# Side-chain swaps in a minibinder against an arsenate reductase family protein

The target was an arsenate reductase family protein.

Target sequence: MALDFYWYPKCGTCRKAKKWLEDHGKEINGIHIAEQPPSKEKLKELYEKSGLELKKFFNTSGQKYRELGLKDKLQSMSEDEQLELLASDGMLIKRPITTDGSKVTVGFKEDQFKTYWL

Starting binder sequence: SDAFDLLNGDMDDITIAMIRQFRRIFDRRGAPDLFERAMREIQRRQDDDGLTFDDIERILRRYLRRL

This is the structural model for those sequences.
């Protein structure tokens, strides 16, 4: 069964994660995070299944994150407001996001991928 | 550097350009290993808590001042 893989094709981390999954026999369904951004409802599902803090879903080193001043604002925003913000612009979303519908990882760490996806 | 290559693509063009400018400075000063150490710190902190452009610049400047 294919993994859903939310990525930005120009992202080096995304390409390394994609190649790692393919080299280990995983089929992936690539979803371009800027062209086909996940809905607020999908982001909520991914967040809830991830077990991560919601802030881990933000691309903190990105231009849009900086322009909106989110370093100082996220702590004052509700989870609903943060999910709405992530859904409003796919360039705010940390990538890649990998899921089989039950488990979710954000970013790429080889040790984590071995645990989650092998 | 390996650490920089892993972070590349998670960052927008402005952040990447800034890091490349620092790499050139460290190279000219004969200290590419110090740049690599700075990038390993940046990678660790990015994984733990996420870093902004300003955080990354601050770390790189701190390592540069050791020259």
């Amino acid at each position: 069964m294919a993994l859903d893989f939310y990525w930005y094709p120009k992202c080096g981390t995304c390409r390394k994660a994609k190649k790692w999954l393919e080299d280990h026999g995983k089929e992936i369904n690539g979803i371009h995070i800027a062209e086909q951004p996940p809905s607020k409802e999908k982001l909520k599902e991914l967040y809830e299944k991830s077990g991560l803090e919601l802030k881990k879903f933000f691309n903190t080193s990105g231009q849009k994150y900086r322009e909106l001043g989110l370093k100082d604002k996220l702590q004052s925003m509700s989870e609903d407001e943060q999910l709405e913000l992530l859904a409003s612009d796919g360039m705010l979303i940390k990538r890649p996001i990998t899921t089989d519908g039950s488990k979710v990882t954000v970013g790429f760490k080889e040790d984590q991928f071995k645990t989650y996806w092998l | 550097s390996d650490a920089f290559d892993l972070l590349n693509g998670d960052m927008d063009d402005i952040t990447i350009a800034m890091i490349r400018q620092f790499r050139r400075i460290f190279d000219r000063r004969g200290a590419p290993d110090l740049f690599e150490r700075a990038m390993r710190e940046i990678q660790r902190r990015q994984d733990d808590d996420g870093l902004t452009f300003d955080d990354i610049e601050r770390i790189l400047r701190r390592y540069l001042r050791r020259l």

Every structure and binding change described here came from a computational model judging predicted interfaces, and none was measured.

## 1. Asn8 to Glu

Asn8 to Glu, in the binder's first helix, raised predicted binding over the starting design. The model had been unable to place the starting binder reliably, and Glu8 made no lasting contact in the mutant, so the contacts did not explain the gain. An added negative charge may have suited a target site rich in lysine and arginine. This mutant became the current lead.

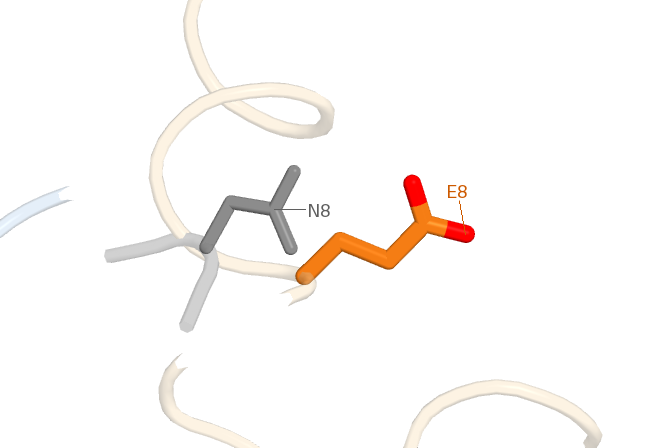
Asn8 to Glu, with no target residue near enough to draw; in the close-ups, the old side chain is gray, the new one orange and target residues blue. These views use one predicted model apiece and draw its polar contacts as dashes; some don't hold up in repeat predictions, and the text doesn't count them.

## 2. Ile14 to Tyr

Introduced into the current lead, Ile14 to Tyr greatly boosted predicted binding. Ile14, in the binder's second helix, had rested against only the target's Gln63. Tyr14 spread across the target's Gly62, Gln63 and Arg66, and hydrogen-bonded to Arg66.

Glycine has no side chain, so it leaves backbone exposed for a flat ring to lie against. Tyrosine probably suited this patch by combining such a ring with a polar tip. The swap was carried forward.

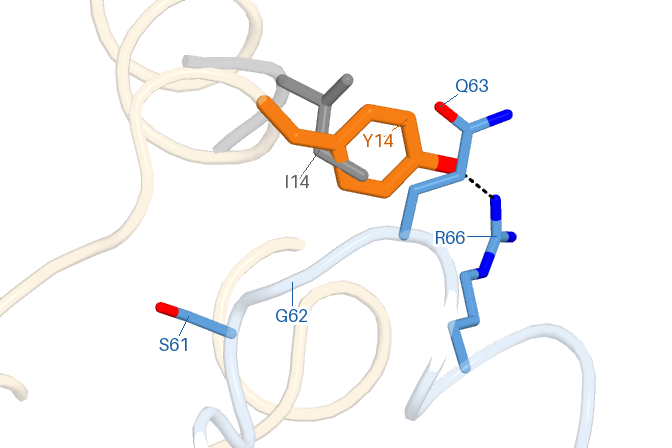
Ile14 to Tyr beside the target's Ser61, Gly62, Gln63 and Arg66, with the old binder laid onto the new pose.

## 3. Gly50 to Asp

With Gly50 swapped to Asp, the complex was predicted to be about as stable as the current lead's. Gly50, in the loop between the binder's third and fourth helices, had hydrogen-bonded through its backbone to the target's Thr60. Asp50 kept that bond, nestled against the target's Lys56 and Thr60, and formed a salt bridge with Lys56.

Surface salt bridges often gain little, because both charges must give up contact with water, and that may have applied here. The current lead stayed unchanged.

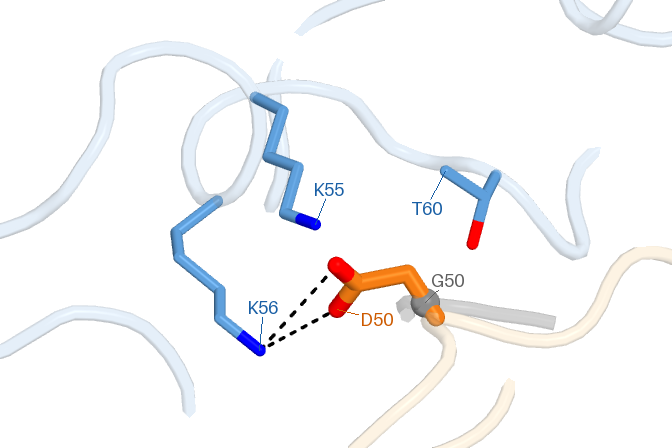
Gly50 to Asp, with the target's Lys55, Lys56 and Thr60.

## 4. Asp47 to Glu

The model estimated that Asp47 to Glu sharply diminished binding. In the binder's third helix, Asp47 had made a salt bridge with the target's Lys109 and a backbone hydrogen bond to its Lys56. The mutant could not be placed reliably on the target.

Glutamate keeps the charge but is longer by one methylene group, so reach or local geometry may have mattered. The swap was dropped.

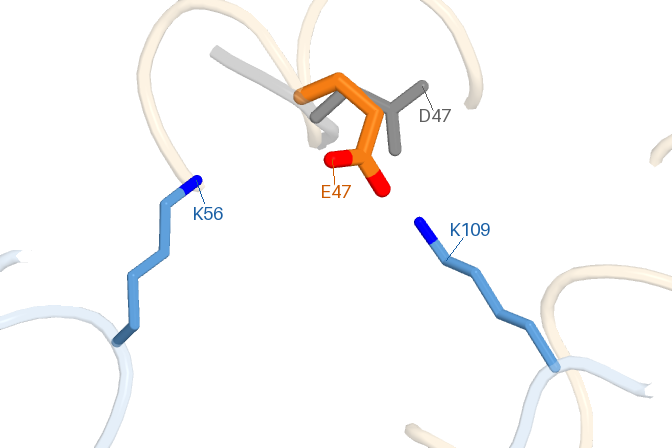
Asp47 to Glu near the target's Lys56 and Lys109, with the mutant laid onto the earlier design's pose.

## 5. Phe53 to Glu

Phe53 to Glu on the binder sent predicted binding far below the current lead's. Phe53, in the fourth helix, had lain against the target's Arg66, whereas the mutant had no dependable binding arrangement.

Glutamate might look like a natural partner for arginine, but arginine's flat, charged end also interacts well with aromatic rings. Losing the ring probably cost more than the new charge could repay. Phe53 stayed.

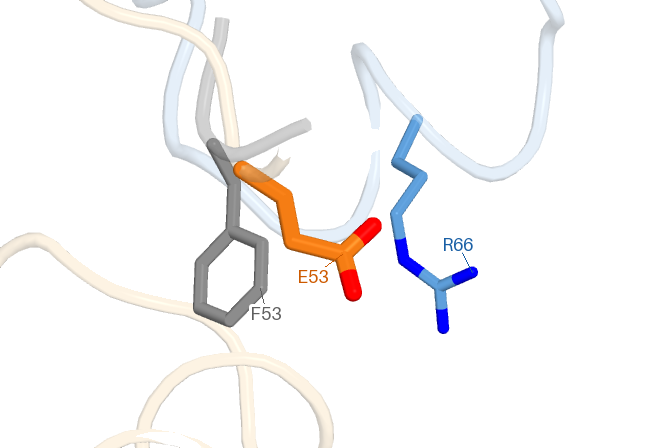
Phe53 to Glu, with the target's Arg66.

## 6. Gly9 to Asn, Met11 to Ser and Asp12 to Ser

Added together to the current lead, Gly9 to Asn, Met11 to Ser and Asp12 to Ser severely impaired predicted binding. Gly9, at the end of the binder's first helix, had shared a backbone-to-backbone hydrogen bond with the target's Phe108. In the following loop, Met11 had bonded through its backbone to the target's Thr13. Asp12 had sat against the target's Asn59, Ser61 and Gly62, with hydrogen bonds to Asn59 and Ser61 and a salt bridge to Arg95.

The model found no convincing placement for the mutant. Losing the charge of Asp12 was a plausible cause, but no single swap could be blamed. All were discarded.

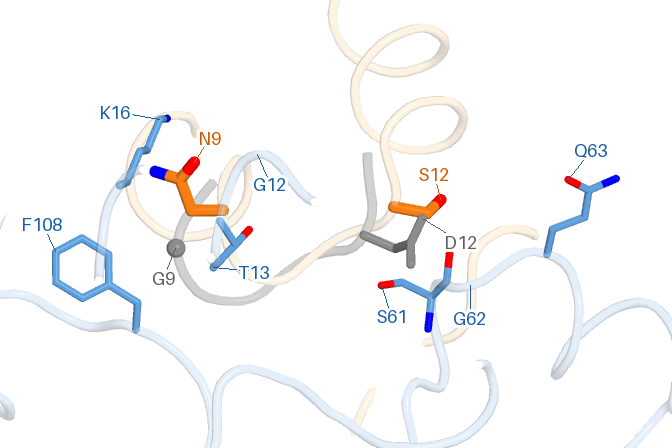
Asp12 to Ser and Gly9 to Asn, laid onto the earlier design's pose, with the target's Gly12, Thr13, Lys16, Ser61, Gly62, Gln63 and Phe108.

## 7. Met11 to Leu, Phe22 to Tyr and Gly50 to Asp

Once the binder acquired Met11 to Leu, Phe22 to Tyr and Gly50 to Asp, the complex was predicted to be more stable. Leu11 leaned against the target's Ser61, giving up the backbone bond that Met11 had made to the target's Thr13. Position 22, in the binder's second helix, had no lasting contact before or after. Asp50 repeated its contacts with the target's Lys56 and Thr60.

Nearby, the backbones of the binder's Gly9 and Asp10 gained bonds to the target's Thr13. The binder's Glu8 lost its links to the target's Thr13 and Lys16, and the binder's Asp13 lost a bond to the target's Gly12.

Since Asp50 alone had changed little, the other swaps or the combination probably supplied the gain. All three entered the current lead.

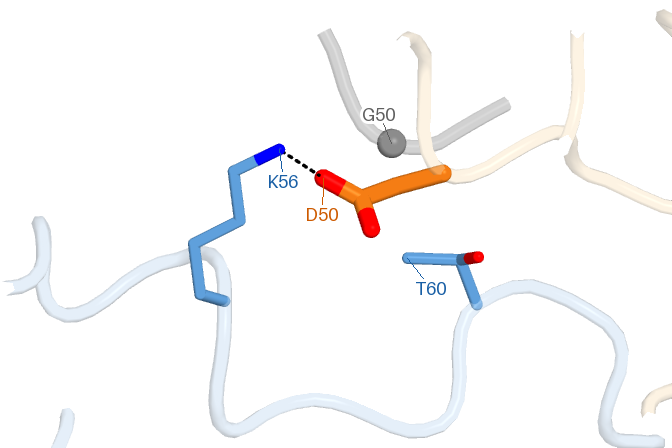
Gly50 to Asp, with the target's Lys56 and Thr60.

## 8. Gly9 to Asn, Asp47 to Ile and Leu51 to His

By the model's estimate, Gly9 to Asn, Asp47 to Ile and Leu51 to His together greatly weakened binding. In the current lead, these binder residues had made backbone hydrogen bonds to the target: Gly9 to Thr13, Asp47 to Lys109 and loop residue Leu51 to Thr60. The mutant had no reliable placement.

Side chains influence backbone shape, so a swap can disturb even a backbone contact. Gly9 to Asn had now appeared in two poorly scoring mutants, but never alone, leaving its role uncertain. None of these swaps was kept.

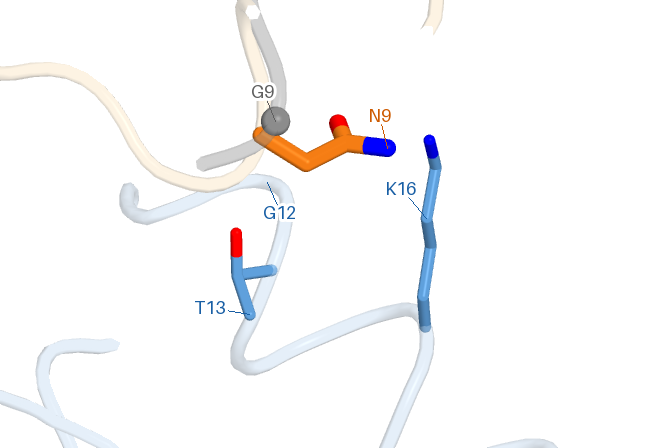
Gly9 to Asn, laid onto the earlier design's pose, with the target's Gly12, Thr13 and Lys16.

## 9. Phe53 to Leu

Phe53 to Leu left predicted binding far weaker than the current lead's. Leu53 still touched the target's Arg66, but distant contacts shifted. The binder's Asp10 lost its salt bridge to the target's Lys94, Leu11 left the target's Ser61, and Asp12 lost its hydrogen bond to the target's Asn59. New hydrogen bonds to the target's Thr13, Lys56 and Gln63 apparently did not compensate.

With both glutamate and leucine faring badly, the position seemed to need an aromatic ring, beyond simply being hydrophobic. Phe53 was retained.

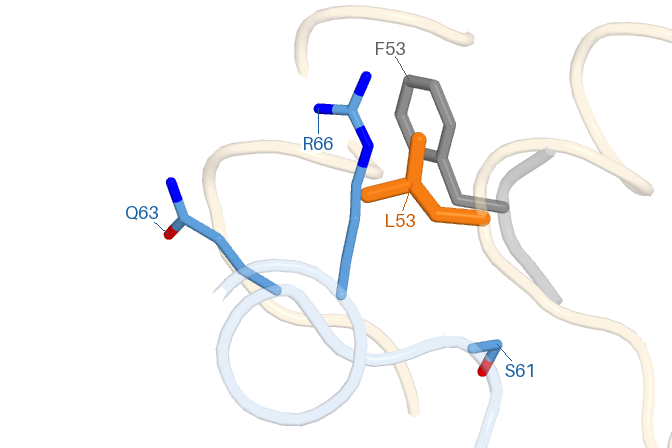
Phe53 to Leu, with the target's Ser61, Gln63 and Arg66.

## 10. Tyr14 to Leu

Placed in the current lead, Tyr14 to Leu badly impaired predicted binding. Like the original isoleucine, Leu14 touched only the target's Gln63, giving up Gly62 and Arg66. Contacts around the end of the binder's first helix also rearranged, and its Leu11 left the target's Ser61.

A branched aliphatic side chain seemed unable to replace tyrosine's broad face and hydrogen bond. The swap was dropped.

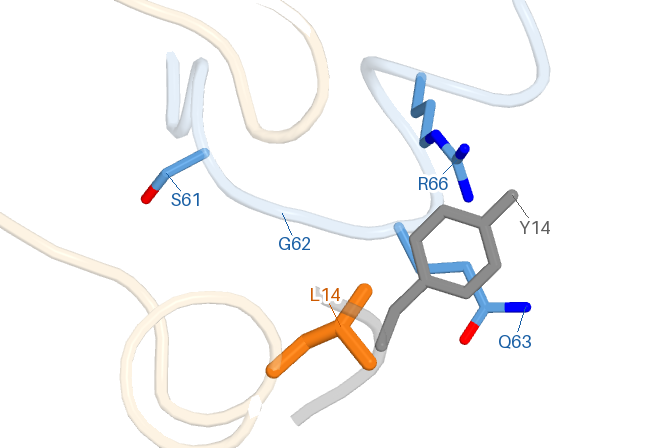
Tyr14 to Leu, with the target's Ser61, Gly62, Gln63 and Arg66.

## 11. Asp50 to Pro

With Asp50 changed to Pro, the complex was expected to be much less stable. Pro50 still rested against the target's Lys56 and Thr60, but lost the salt bridge to Lys56 and the backbone bond to Thr60. The binder's Asp10 and Leu11 also lost contacts.

Glycine had done about as well as aspartate here, so the missing charge was an unlikely explanation. Proline restricts the backbone and lacks an amide hydrogen, and it probably distorted the loop. Asp50 stayed.

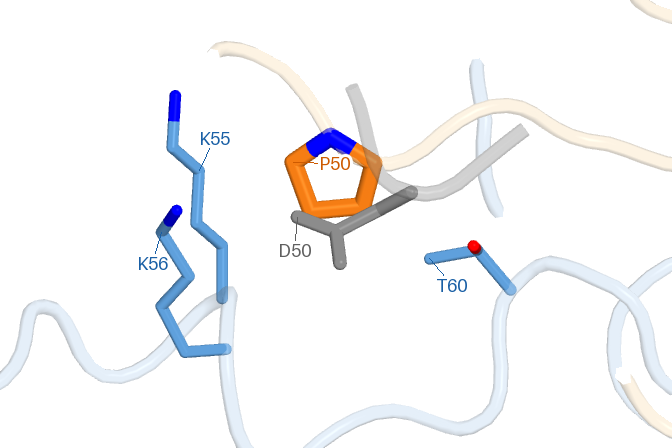
Asp50 to Pro, with the target's Lys55, Lys56 and Thr60.

## 12. Asp10 to Gln

The model estimated that Asp10 to Gln boosted binding. Asp10, in the binder's first helix, had made a salt bridge with the target's Lys94 and a backbone bond to its Thr13. Gln10 instead bonded to Lys94 through its backbone and lay against the target's Lys109.

Elsewhere, the binder's Glu8 regained its salt bridge to the target's Lys16, and the binder's Leu11 and Asp13 bonded to the target's Thr13 and Gly12, respectively. The binder's Asp50 lost its backbone bond to the target's Thr60. The longer, neutral side chain may have let this end of the helix settle more favorably. This mutant became the current lead.

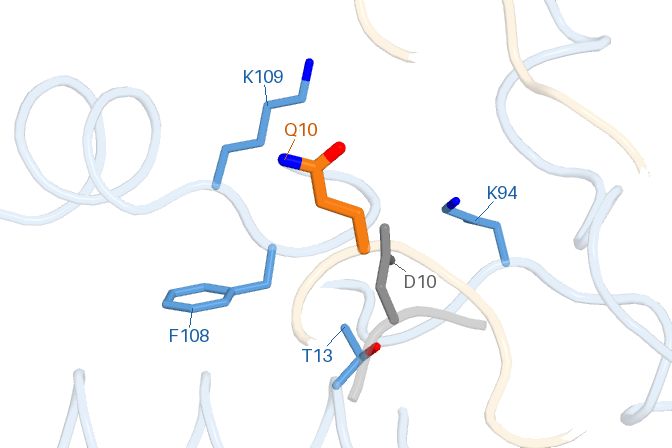
Asp10 to Gln, with the target's Thr13, Lys94, Phe108 and Lys109.

## 13. Tyr63 to Phe

Tyr63 to Phe on the binder left predicted binding about level with the current lead's. Neither side chain at this fourth-helix position held a contact with the target, so the hydroxyl probably had little to contribute. The swap was not adopted.

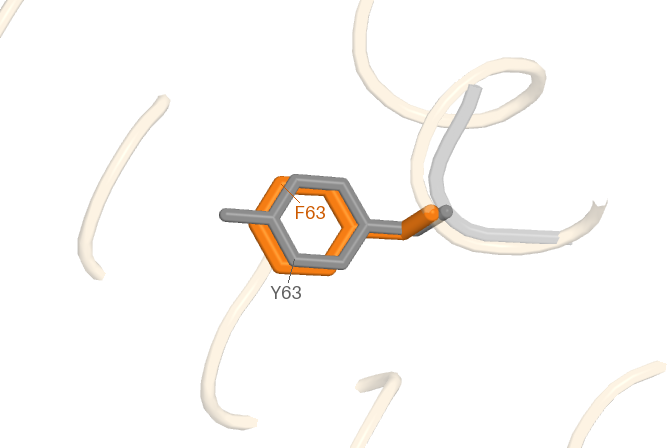
The binder's Tyr63 to Phe, with no target residue near enough to draw.

## 14. Arg37 to Ala

Swapping the current lead's Arg37 to Ala did not appreciably alter predicted binding. This position in the binder's third helix had no lasting target contact either way. Alanine suits helices, which may have made the swap easy to tolerate. The current lead kept Arg37.

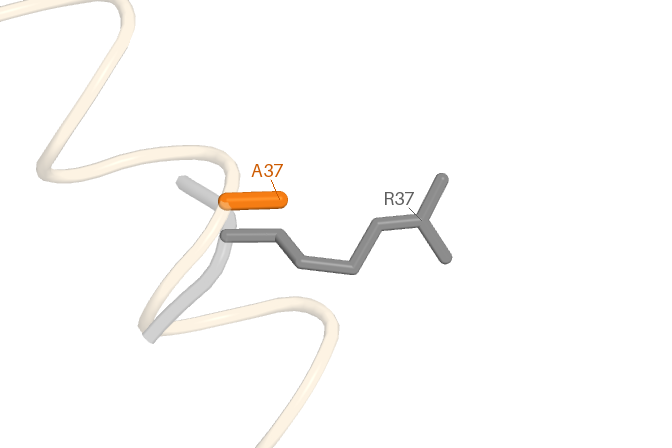
Arg37 to Ala, with no target residue near enough to draw.

## 15. Tyr14 to Trp, Leu51 to Arg and Asp55 to Glu

When the binder took on Tyr14 to Trp, Leu51 to Arg and Asp55 to Glu, the complex was predicted to be less stable. Trp14 covered the same target residues as tyrosine but made no hydrogen bond to Arg66. Arg51 only grazed the target's Ser61, losing Leu51's backbone bond to its Thr60. In the fourth helix, Glu55 lost the salt bridge that Asp55 had made with the target's Lys71.

The neighboring binder loop also changed partners. Asp48 took over the target's Lys56 and Thr60 from Asp50, Asp49 paired with the target's Lys55, and Thr52 left the target's Lys71. Any of the swaps could have contributed to the decline, and none was kept.

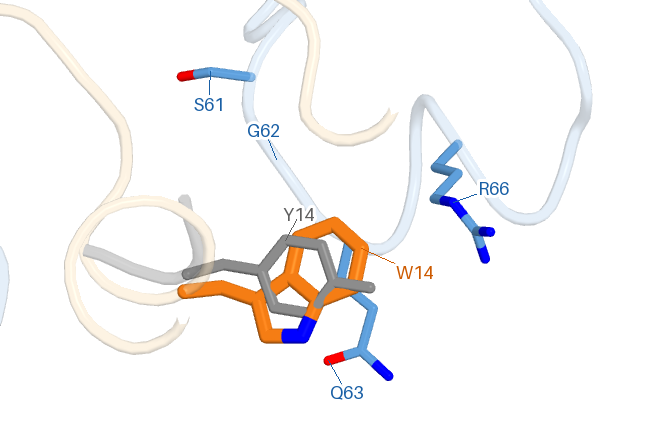
Tyr14 to Trp, with the target's Ser61, Gly62, Gln63 and Arg66.

## 16. Tyr14 to Arg

The model estimated that Tyr14 to Arg greatly diminished binding. Where Tyr14 had covered the target's Gly62, Gln63 and Arg66, the mutant could not be placed with confidence. Arginine removed the aromatic ring and would have put a positive charge beside Arg66, both probably unfavorable. Tyr14 stayed.

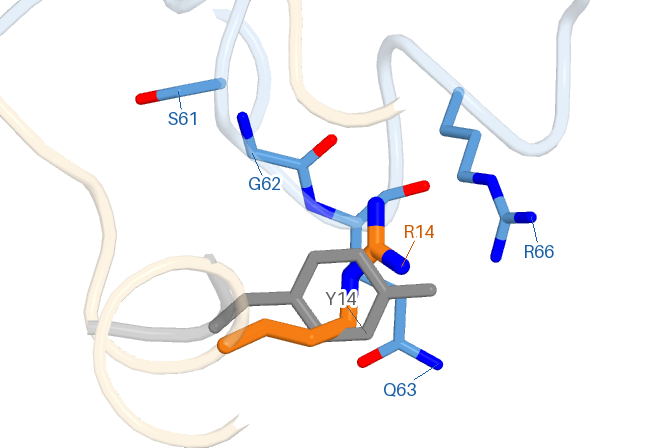
Tyr14 to Arg, laid onto the earlier design's pose, with the target's Ser61, Gly62, Gln63 and Arg66.

## The final design

The best design overall was mutant 12, which carried Asn8 to Glu, Asp10 to Gln, Met11 to Leu, Ile14 to Tyr, Phe22 to Tyr and Gly50 to Asp. Its predicted binding was far better than the starting design's, and its interface was modelled with confidence.

Final binder sequence: SDAFDLLEGQLDDYTIAMIRQYRRIFDRRGAPDLFERAMREIQRRQDDDDLTFDDIERILRRYLRRL

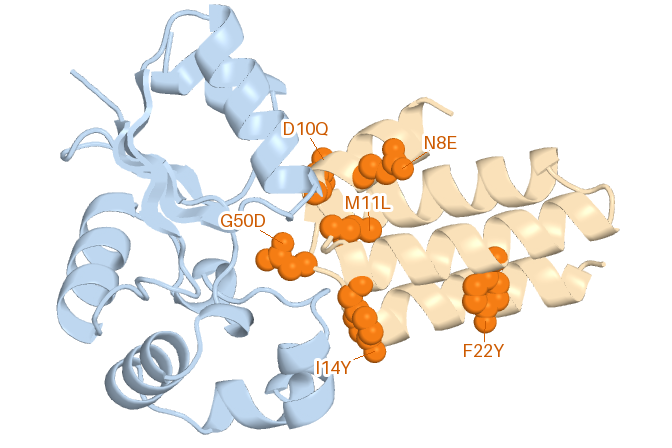
The final complex, with the target pale blue, the binder pale orange and side chains that differ from the start as orange spheres.

## What the predictions favored

The predictions most clearly favored aromatic side chains around the target's Arg66. At binder position 14, tyrosine covered the target's Gly62, Gln63 and Arg66 and added a hydrogen bond, while isoleucine, leucine and arginine fared far worse. Tryptophan was never tested alone. At binder position 53, phenylalanine far outperformed leucine and glutamate.

Acidic binder residues met the surrounding positive charges on the target: Glu8 with Lys16, Asp12 with Arg95, Asp50 with Lys56, Asp54 with Arg66 and Asp55 with Lys71. Charge pairing was not always rewarded, however, since Asp50 alone added little and neutral glutamine beat aspartate at binder position 10.

The binder's stretch from Gly9 to Thr15 made hydrogen bonds to the target's Gly12, Thr13, Asn59, Ser61 and Lys94, many involving backbone atoms, and the binder's Leu51 backbone held the target's Thr60. The predictions favored keeping the binder's Gly9, Asp12 and Leu51, though these were changed only in combinations. Away from the interface, binder positions 37 and 63 tolerated the swaps tried. Besides losing either aromatic ring, the changes to avoid were proline at binder position 50 and lengthening Asp47 to glutamate, even though Asp47 held no steady contact in the final model.